Editing a nanobody against a Rhodococcus thioredoxin family protein

The most distinctive feature of this site is a lone arginine on a surface helix, a positive charge with polar and greasy residues around it and several glutamates across the way. It belongs to a thioredoxin family protein from Rhodococcus, and the binder was a nanobody, a single antibody domain that makes most of its contacts through three loops, CDR1 to CDR3. Every structure and every binding verdict below was computed from modelled interfaces; none was measured.

Target sequence: MTPDEFTQREFTQRIIQSPRPSIVVFGITEERTTRDTVQAAREFATGTTYRVHVIDIGHSAELAEEFLIMASPTIVVIHQGTPVAQATGSQSVEEIARLTAGAAQ
Starting nanobody sequence: QVQLQESGGGLVQPGGSLRLSCAASGSTISIYWVGWYRQAPGKQREPVAISLTDGSTEYAEPVKGRFTISRDNAQNKVYLQMNSLKPEDTAVYYCWLLSLRRVSASWGQGTQVTVSS

This is the structural model for those sequences.
């Protein structure tokens, strides 16, 4: 199953316009580090208001360039149209929790 | 850092029109997603209209067909043409700018739009 292409329009509709906060994982989805981070993000989000979005940087190159995504994975936390936290590299559930807790400030 | 200055708010009757303007300084808007949010009394701030760097636009459902966002990259301004205004459009309207490269957003101070008979 190939990842869907994520355009600027889809990012806006599904993430920027969302009333819920988002954890966006950019990465090469075939890489273990990206898959592990996605799994950690989904585990963290269970029972919260967060939505998790996965954007394959090979299939969404325009968006990856717009964000200057230079590492796989890269995680961006977005609240109400505002990016509030970012991290690069593989992330555990605890690291994602810490990232989102800092962003609530 | 980009600074945003809004103007054009005011009191208008139902069915009327207003044009909001947002002057940006500190950088050219051509490299940013720009738009308008609004916050009505007792409600969360919500997106209204967004202009993307690929030339496309997005609108919230309640304003489709009535509001038009545009940008003037040469004058570094963003506009919101608001037609067929309704009382439910009453809100503080905020200019918004998203720097994808810096992963940050900028907000104006807001301009009040009041639609009342």
């Amino acid at each position: 199953m190939t990842p869907d292409e994520f355009t600027q329009r889809e990012f806006t509709q599904r993430i920027i316009q969302s009333p819920r906060p988002s954890i966006v994982v950019f990465g090469i989805t075939e890489e273990r580090t990206t898959r592990d981070t996605v799994q950690a993000a989904r585990e963290f989000a269970t029972g919260t208001t967060y939505r998790v979005h996965v954007i394959d940087i090979g299939h969404s190159a325009e968006l990856a360039e717009e964000f200057l995504i230079m590492a796989s994975p890269t995680i961006v936390v977005i609240h109400q149209g505002t990016p509030v936290a970012q991290a690069t590299g593989s992330q555990s559930v605890e690291e994602i929790a810490r990232l989102t807790a800092g962003a609530a400030q | 850092q980009v600074q945003l200055q809004e103007s054009g708010g005011g009191l208008v009757q139902p069915g009327g029109s207003l044009r909001l303007s947002c002057a940006a300084s500190g950088s050219t808007i051509s490299i940013y997603w720009v738009g308008w949010y609004r916050q009505a009394p007792g409600k969360q701030r919500e997106p209204v209209a967004i202009s993307l760097t690929d030339g496309s636009t997005e609108y919230a459902e309640p304003v489709k067909g009535r509001f038009t966002i545009s940008r003037d990259n040469a004058q570094n301004k963003v506009y919101l043409q608001m037609n067929s205004l309704k009382p439910e459009d009453t809100a503080v309207y905020y200019c918004w700018l998203l720097s994808l490269r810096r992963v940050s957003a900028s907000w104006g101070q807001g301009t009040q739009v009041t639609v009342s008979s």

Residues are numbered sequentially along each chain. The arginine is the target's Arg9, and in the starting model the binder's Glu58, in CDR2, met it with a salt bridge. Trp33 in CDR1 covered the target's Gln8, Phe11 and Leu63, and Thr53 in CDR2 hydrogen-bonded to Gln8 and Glu66. From CDR3, Leu100 lay against Glu66 and Phe67, while Leu98 and Val103 rested on Pro83. Each variant below was built on the working design, the best one so far.

1. The first variant carried Ile31 to Arg in CDR1 and Ser99 to His in CDR3. Our model estimated that the pair improved binding, and both edits joined the working design. Neither original side chain had held a lasting contact with the target. Arg31 now grazed the target's Glu66, an opposite charge that may have helped a little, while His99 still reached nothing. Arg101 lost a backbone-to-backbone hydrogen bond with Glu66, so the contacts account for little of the gain.

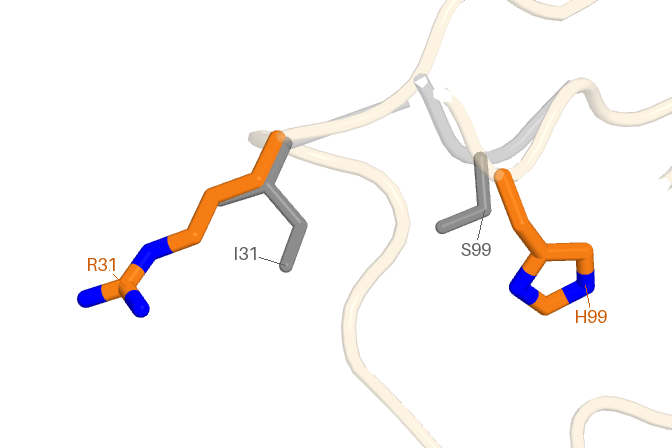
Close-up of Ile31 to Arg and Ser99 to His, with old side chains in gray and new ones in orange; the target is blue in these views, but none of its residues is close enough to be drawn here. Here and below, any dashes link polar atoms that lie close in one sampled model; some don't hold up in repeat predictions, and the text doesn't count them.

2. The next variant combined Asp54 to Tyr in CDR2 with Leu100 to Arg and Val103 to Tyr in CDR3. It was predicted to lose a great deal of affinity, and the working design stood. Asp54 had lain against Gln8 and hydrogen-bonded to it through its backbone, Leu100 had covered Glu66 and Phe67, and Val103 had touched Pro83 and Gln86. The variant's modelled pose was too uncertain to show what replaced them. Three changes of size or polarity at once may simply have been too many, and no single edit can be blamed.

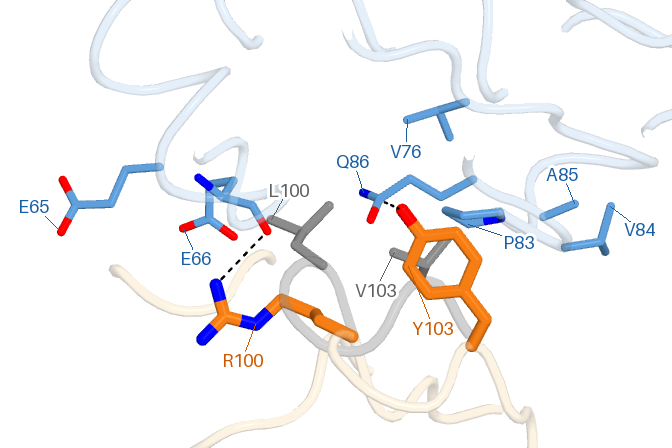
Close-up of Leu100 to Arg and Val103 to Tyr, near the target's Glu66, Val76, Pro83 and Gln86.

3. Asp54 to Tyr returned, this time with Leu98 to Met and Ser104 to Pro in CDR3. On this prediction, the three edits would make binding far weaker, so none was kept. Leu98 had rested on the target's Pro83, which Ser104 only brushed. Again the model settled on no dependable arrangement, leaving no new contacts to compare. Tyrosine is much larger than aspartate and may have crowded the surface near Gln8, though the other two edits could equally have contributed.

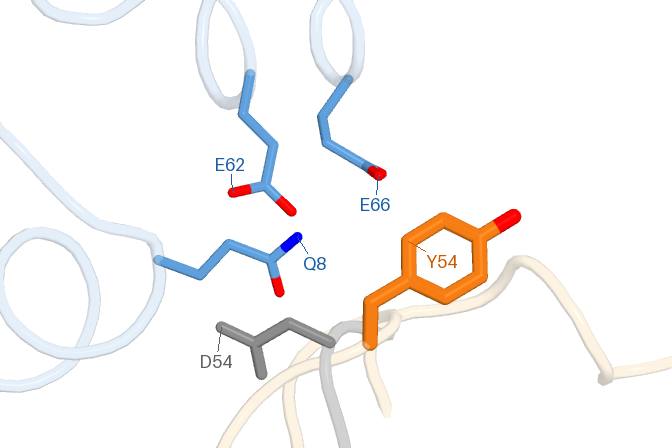
Close-up of Asp54 to Tyr, the variant laid onto the earlier design's pose, near the target's Gln8, Glu62 and Glu66.

4. Here Thr53 to Tyr and Ser56 to Trp in CDR2 were joined by Ala105 to Asn in CDR3. Following these edits, the complex showed severely impaired binding in the prediction, and the working design was unchanged. Thr53 had hydrogen-bonded to Gln8 and Glu66, Ser56 had sat against Arg9, and Ala105 had lain on Thr82. No trustworthy pose emerged for the variant. Two small side chains had become bulky aromatic ones, which may have been hard to fit in a loop already close to the target.

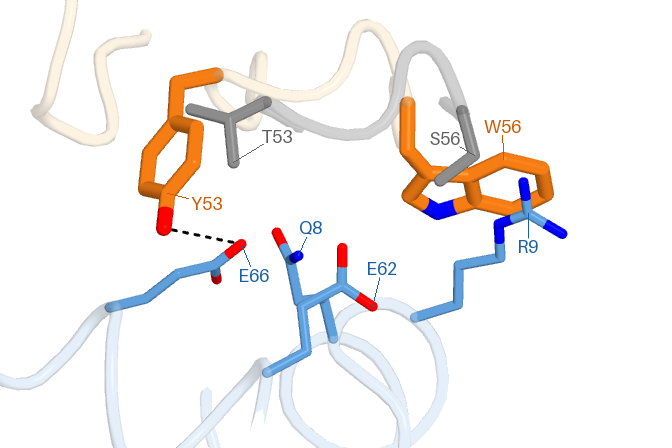
Close-up of Thr53 to Tyr and Ser56 to Trp, near the target's Gln8, Arg9, Glu62 and Glu66.

5. This variant paired Leu52 to Ile in CDR2 with Val103 to Ala in CDR3. With both engineered in, the target was predicted to find the binder a much looser partner, and neither edit went forward. Leu52 had covered Gln8 and Arg9, and Val103 had covered Pro83 and Gln86. The variant's placement was too doubtful to read. Alanine offers less greasy surface than valine, a plausible part of the loss, but isoleucine is as large and as greasy as leucine, so its share is unclear.

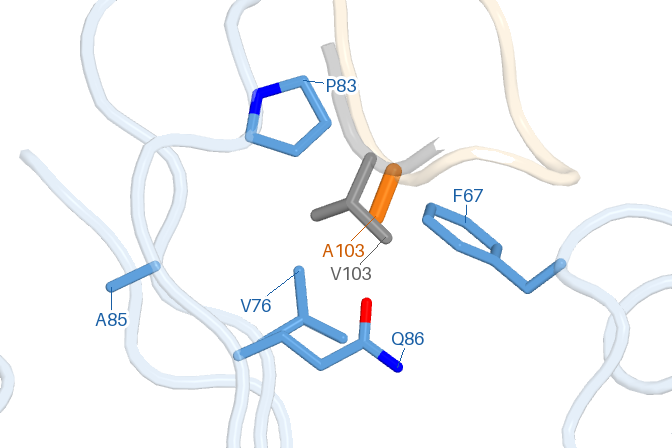
Close-up of Val103 to Ala, near the target's Phe67, Val76, Pro83 and Gln86.

6. Leu100 to Arg and Val103 to Tyr were tried again, now with Ala105 to Asn, all in CDR3. Our model estimated that the trio weakened binding, and the working design held. This time the pose was readable. Arg100 formed a salt bridge with Glu66, Tyr103 hydrogen-bonded to the backbone of Phe67, and Asn105 hydrogen-bonded to Thr82. Elsewhere, Thr53 lost its bond to Glu66, Asp54 its backbone bond to Gln8, and Trp96 its bond to the backbone of Gly81. The new polar contacts probably did not repay those losses.

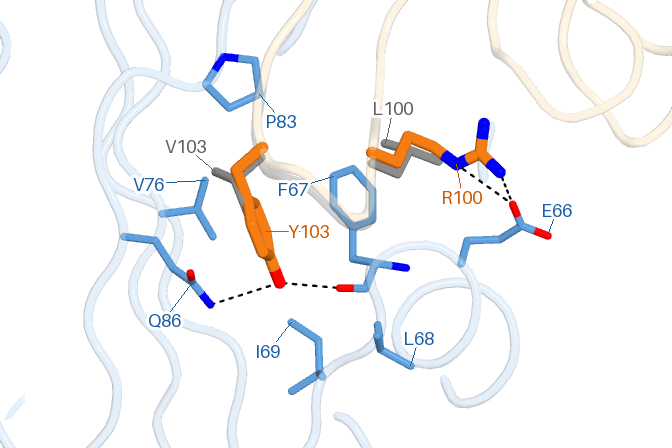
Close-up of Leu100 to Arg and Val103 to Tyr, near the target's Glu66, Phe67, Val76, Pro83 and Gln86.

7. In this variant Arg31 became Tyr in CDR1 and Leu98 became Trp in CDR3. The double variant was predicted to lose much of its affinity, so Arg31 and Leu98 stayed. Tyr31 merely skimmed Glu66, as Arg31 had. Trp98 spread across Phe11, Ile16, Phe67, Ile78 and Pro83 and hydrogen-bonded to the backbone of Gly81. But Trp96 gave up its own bond to Gly81 and its contact with Ile16, and Ala105 left Thr82. The larger side chain may have gained its contacts at its neighbors' expense.

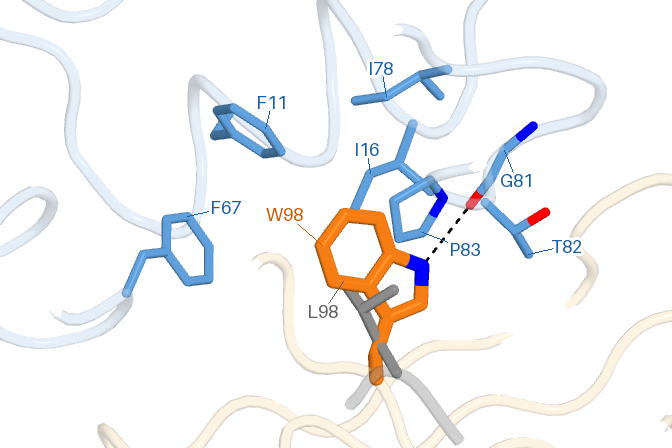
Close-up of Leu98 to Trp, near the target's Phe11, Ile16, Phe67, Gly81 and Pro83.

8. Thr53 to Arg in CDR2 was combined with Val103 to Thr in CDR3. On this prediction, the two edits would make binding weaker, and neither was adopted. Arg53 gained a salt bridge with Glu66 but gave up Thr53's hydrogen bonds to Gln8. Asp54 also lost its hold on Gln8, and Leu52 came away from Arg9. Thr103 stayed on Pro83 and Gln86 and added a hydrogen bond to Gln86. One new charge pair probably could not offset the contacts lost around Gln8.

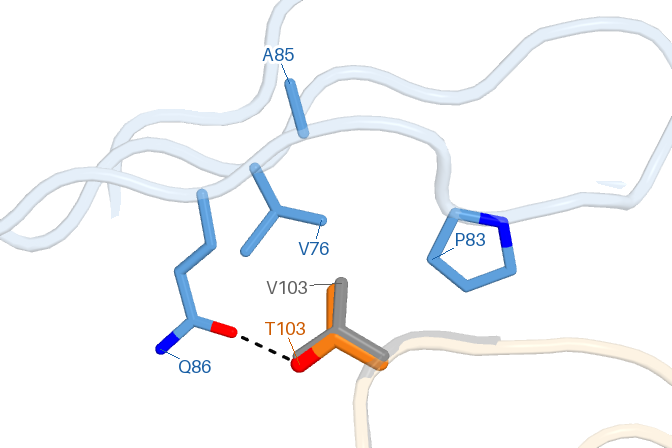
Close-up of Val103 to Thr, near the target's Val76, Pro83, Ala85 and Gln86.

9. Three edits came together here: Thr28 to Asp and Tyr32 to Asn in CDR1, and Ser104 to Thr in CDR3. Following them, the complex showed improved binding in the prediction, and all three were carried forward. None made a notable contact of its own; Thr104 just brushed Pro83, as Ser104 had. The shifts were elsewhere, with Trp33, Leu98 and Val103 all now reaching Phe67, while Glu58 lost some contact with Arg9 and Val103 left Gln86. Extra greasy contact with Phe67 may explain the gain, though how the edits caused it is unclear.

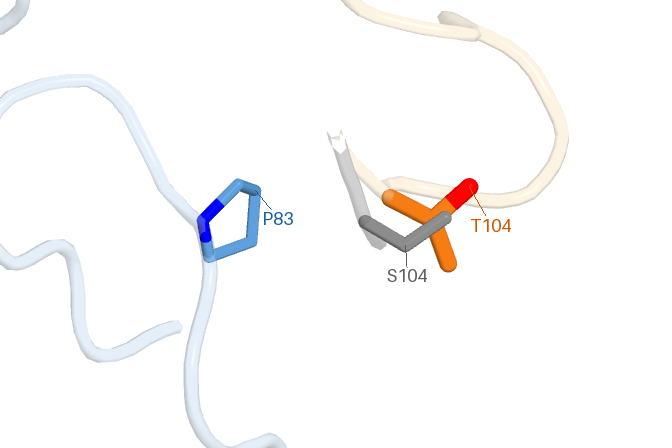
Close-up of Ser104 to Thr, near the target's Pro83.

10. Two neighbors in CDR2 changed together, Leu52 to Ile and Thr53 to Ile. With this pair engineered in, the target was predicted to find the binder a far looser partner, and both original residues remained. Leu52 had lain over Gln8 and Arg9, and Thr53 had hydrogen-bonded to Gln8 and Glu66. The model could not place the variant reliably. Isoleucine's side chain cannot hydrogen-bond, so losing threonine's hydroxyl beside two polar residues is a likely part of the drop.

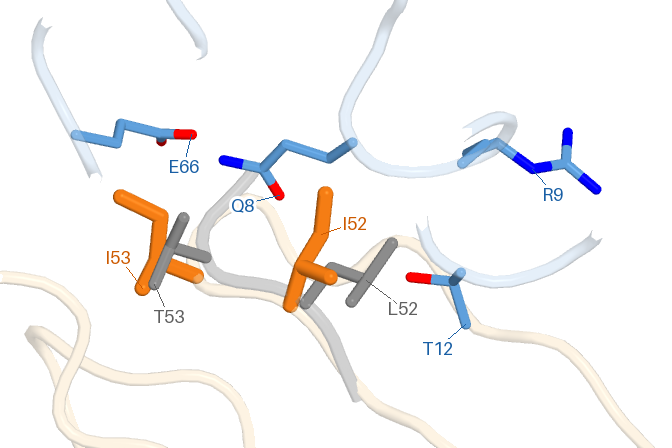
Close-up of Leu52 to Ile and Thr53 to Ile, the variant laid onto the earlier design's pose, near the target's Gln8, Arg9, Thr12 and Glu66.

11. Glu58 to Asp in CDR2 was paired with Val103 to Leu in CDR3. Our model estimated that the two edits strengthened binding, and both entered the working design. Asp58 kept the salt bridge with Arg9 and hydrogen-bonded to Thr12 as well as Gln13, while Thr57 gained a backbone hydrogen bond to Arg9. Leu103 stayed on Phe67 and Pro83 but left Val76. Thr53 lost its bond to Glu66, and Asp54 its backbone bond to Gln8. The firmer grip around Arg9 may have outweighed these losses; the edits' separate shares are unknown.

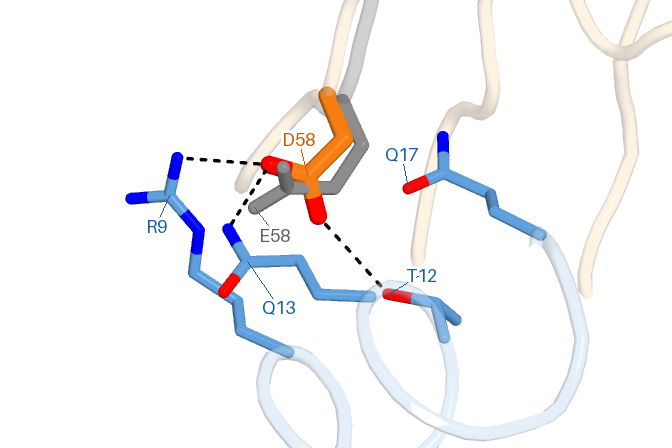
Close-up of Glu58 to Asp, near the target's Arg9, Thr12, Gln13 and Gln17.

12. Leu100 to Arg came back, with Leu103 to Ile beside it in CDR3. This variant was predicted to lose affinity heavily, and both leucines were retained. On paper little was missing. Arg100 still lay along Glu66 and Phe67 and hydrogen-bonded to the backbone of Glu66, Ile103 touched Phe67, Val76 and Pro83, and Thr53 regained its bond to Glu66. The contacts therefore do not explain the drop, though placing a charged side chain against greasy Phe67 may carry a cost they do not show.

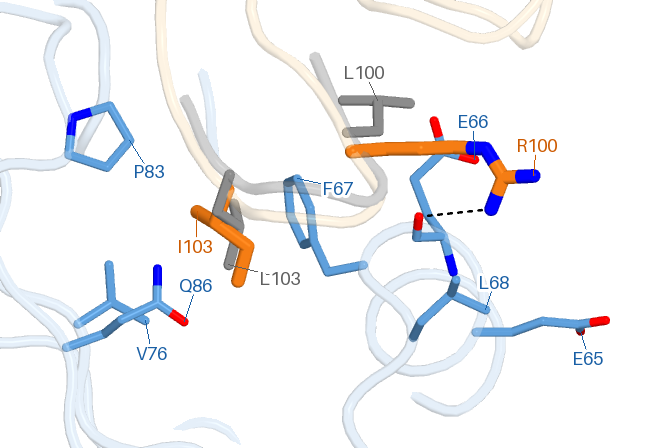
Close-up of Leu100 to Arg and Leu103 to Ile, near the target's Glu66, Phe67, Val76 and Pro83.

13. This variant held Trp33 to Phe in CDR1, Ile50 to Leu in CDR2 and Arg101 to Leu in CDR3. On this prediction, the three edits would make binding much weaker, and none was kept. Phe33 still covered Gln8, Phe11 and Thr12 but lost the hydrogen bond to Gln8 and the contacts with Leu63 and Phe67. Leu50 kept Ile50's contacts with Thr12 and Gln17, and Leu101 only skimmed Glu66, Phe67 and Leu68. The smaller phenylalanine, which cannot hydrogen-bond through its side chain, is a likely contributor.

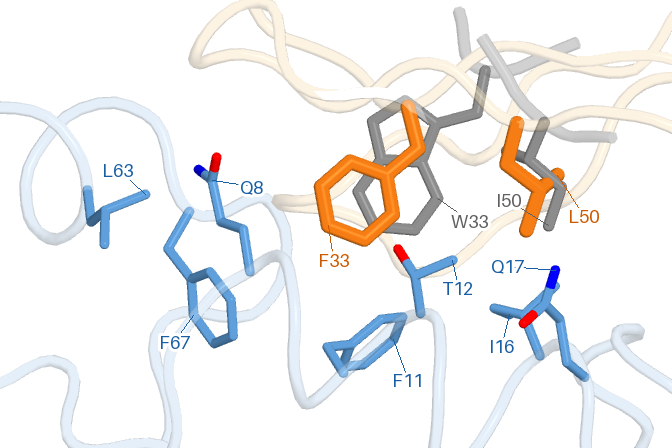
Close-up of Trp33 to Phe and Ile50 to Leu, near the target's Gln8, Phe11, Thr12, Leu63 and Phe67.

14. Asp54 to Tyr appeared once more, now with Leu98 to Ser in CDR3. Following these edits, the complex showed badly impaired binding in the prediction, and the working design stayed put. Asp54 by now only brushed Gln8, whereas Leu98 still rested on Pro83. No usable pose came back. Serine is small and polar, a poor substitute for leucine against proline, and tyrosine's bulk may again have been hard to accommodate.

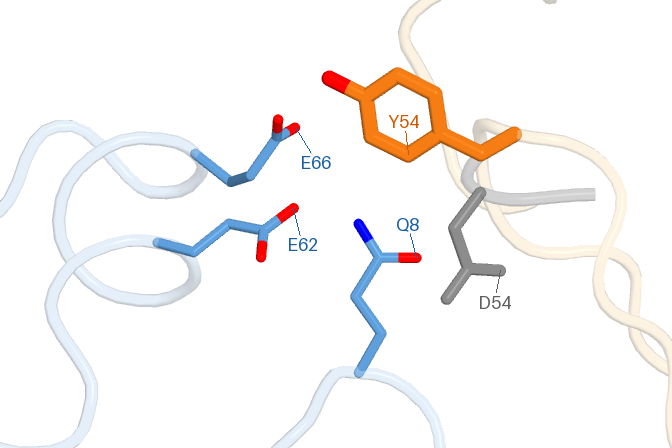
Close-up of Asp54 to Tyr, the variant laid onto the earlier design's pose, near the target's Gln8, Glu62 and Glu66.

15. Two CDR2 edits were made together, Leu52 to His and Asp54 to Thr. With both in place, the target was predicted to find the binder a nearly unchanged partner, and the working design was left as it was. His52 kept to Gln8 and Arg9 and hydrogen-bonded to Thr12. Thr54 held Gln8 through both backbone and side-chain hydrogen bonds, but Trp33 and Thr53 each lost a bond to that same glutamine. Gains and losses probably roughly cancelled.

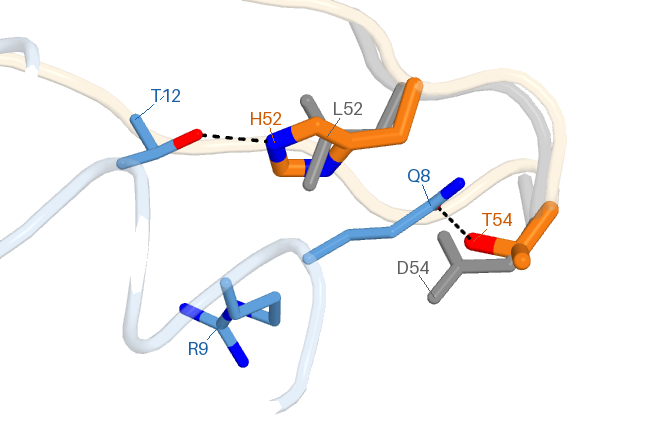
Close-up of Leu52 to His and Asp54 to Thr, near the target's Gln8, Arg9 and Thr12.

16. The last variant changed Asp58 to Thr in CDR2, and Arg101 to Asn and Leu103 to Tyr in CDR3. Our model estimated that the trio sharply diminished binding, and no edit was taken up. Thr58 still touched Arg9, Thr12 and Gln13 and hydrogen-bonded to Gln17, but an uncharged side chain cannot form a salt bridge with Arg9. Asn101 stayed against Leu68. Tyr103 hydrogen-bonded to the backbone of Phe67 but left Pro83, and Trp33 lost Phe67. The missing charge pair is a likely part of the loss.

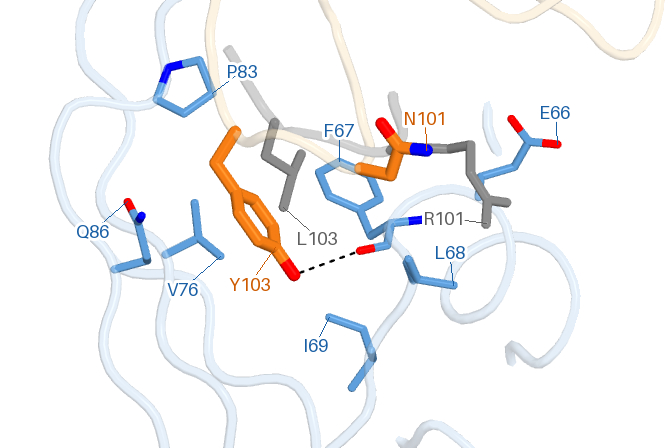
Close-up of Arg101 to Asn and Leu103 to Tyr, near the target's Phe67, Leu68, Val76, Pro83 and Gln86.

The best design overall was therefore the one reached with Glu58 to Asp and Val103 to Leu, which also carried Arg31, His99, Asp28, Asn32 and Thr104. It was predicted to bind far better than the starting nanobody.

Final nanobody sequence: QVQLQESGGGLVQPGGSLRLSCAASGSDISRNWVGWYRQAPGKQREPVAISLTDGSTDYAEPVKGRFTISRDNAQNKVYLQMNSLKPEDTAVYYCWLLHLRRLTASWGQGTQVTVSS

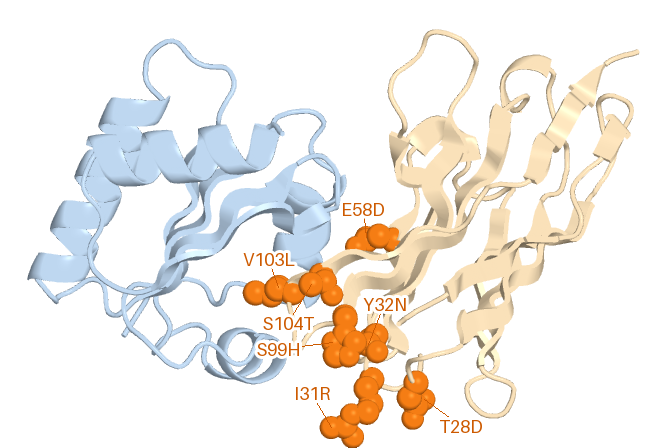
The whole final complex, with the target in pale blue, the binder in pale orange and the side chains that differ from the start as orange spheres.

What this target wants from a binder, as far as the predictions go, is an acid facing Arg9, careful polar contact at Gln8 and greasy side chains over Phe67 and Pro83. At position 58 they favor a negative charge: glutamate and aspartate both paired with Arg9, and the one uncharged replacement came with a large loss. Position 53 favors a small hydroxyl side chain; tyrosine, arginine and isoleucine all accompanied losses. Its neighbor 54 seemed to accept threonine but never did well as tyrosine. Position 52 was tolerant of histidine, yet both variants with isoleucine fell sharply.

Trp33 is best kept, for its broad cover and its bond to Gln8. In CDR3, the predictions favor leucine at 98, 100 and 103. Arginine at 100 lost every time, even when it paired with Glu66, and at 103 alanine, threonine, tyrosine and isoleucine all appeared in weaker variants. Avoid, then, trading greasy contact for a new charge or hydrogen bond, and avoid bulky aromatics where the fit is already close. Since every variant combined edits, these lessons rest on patterns across trials, not on any residue tested alone.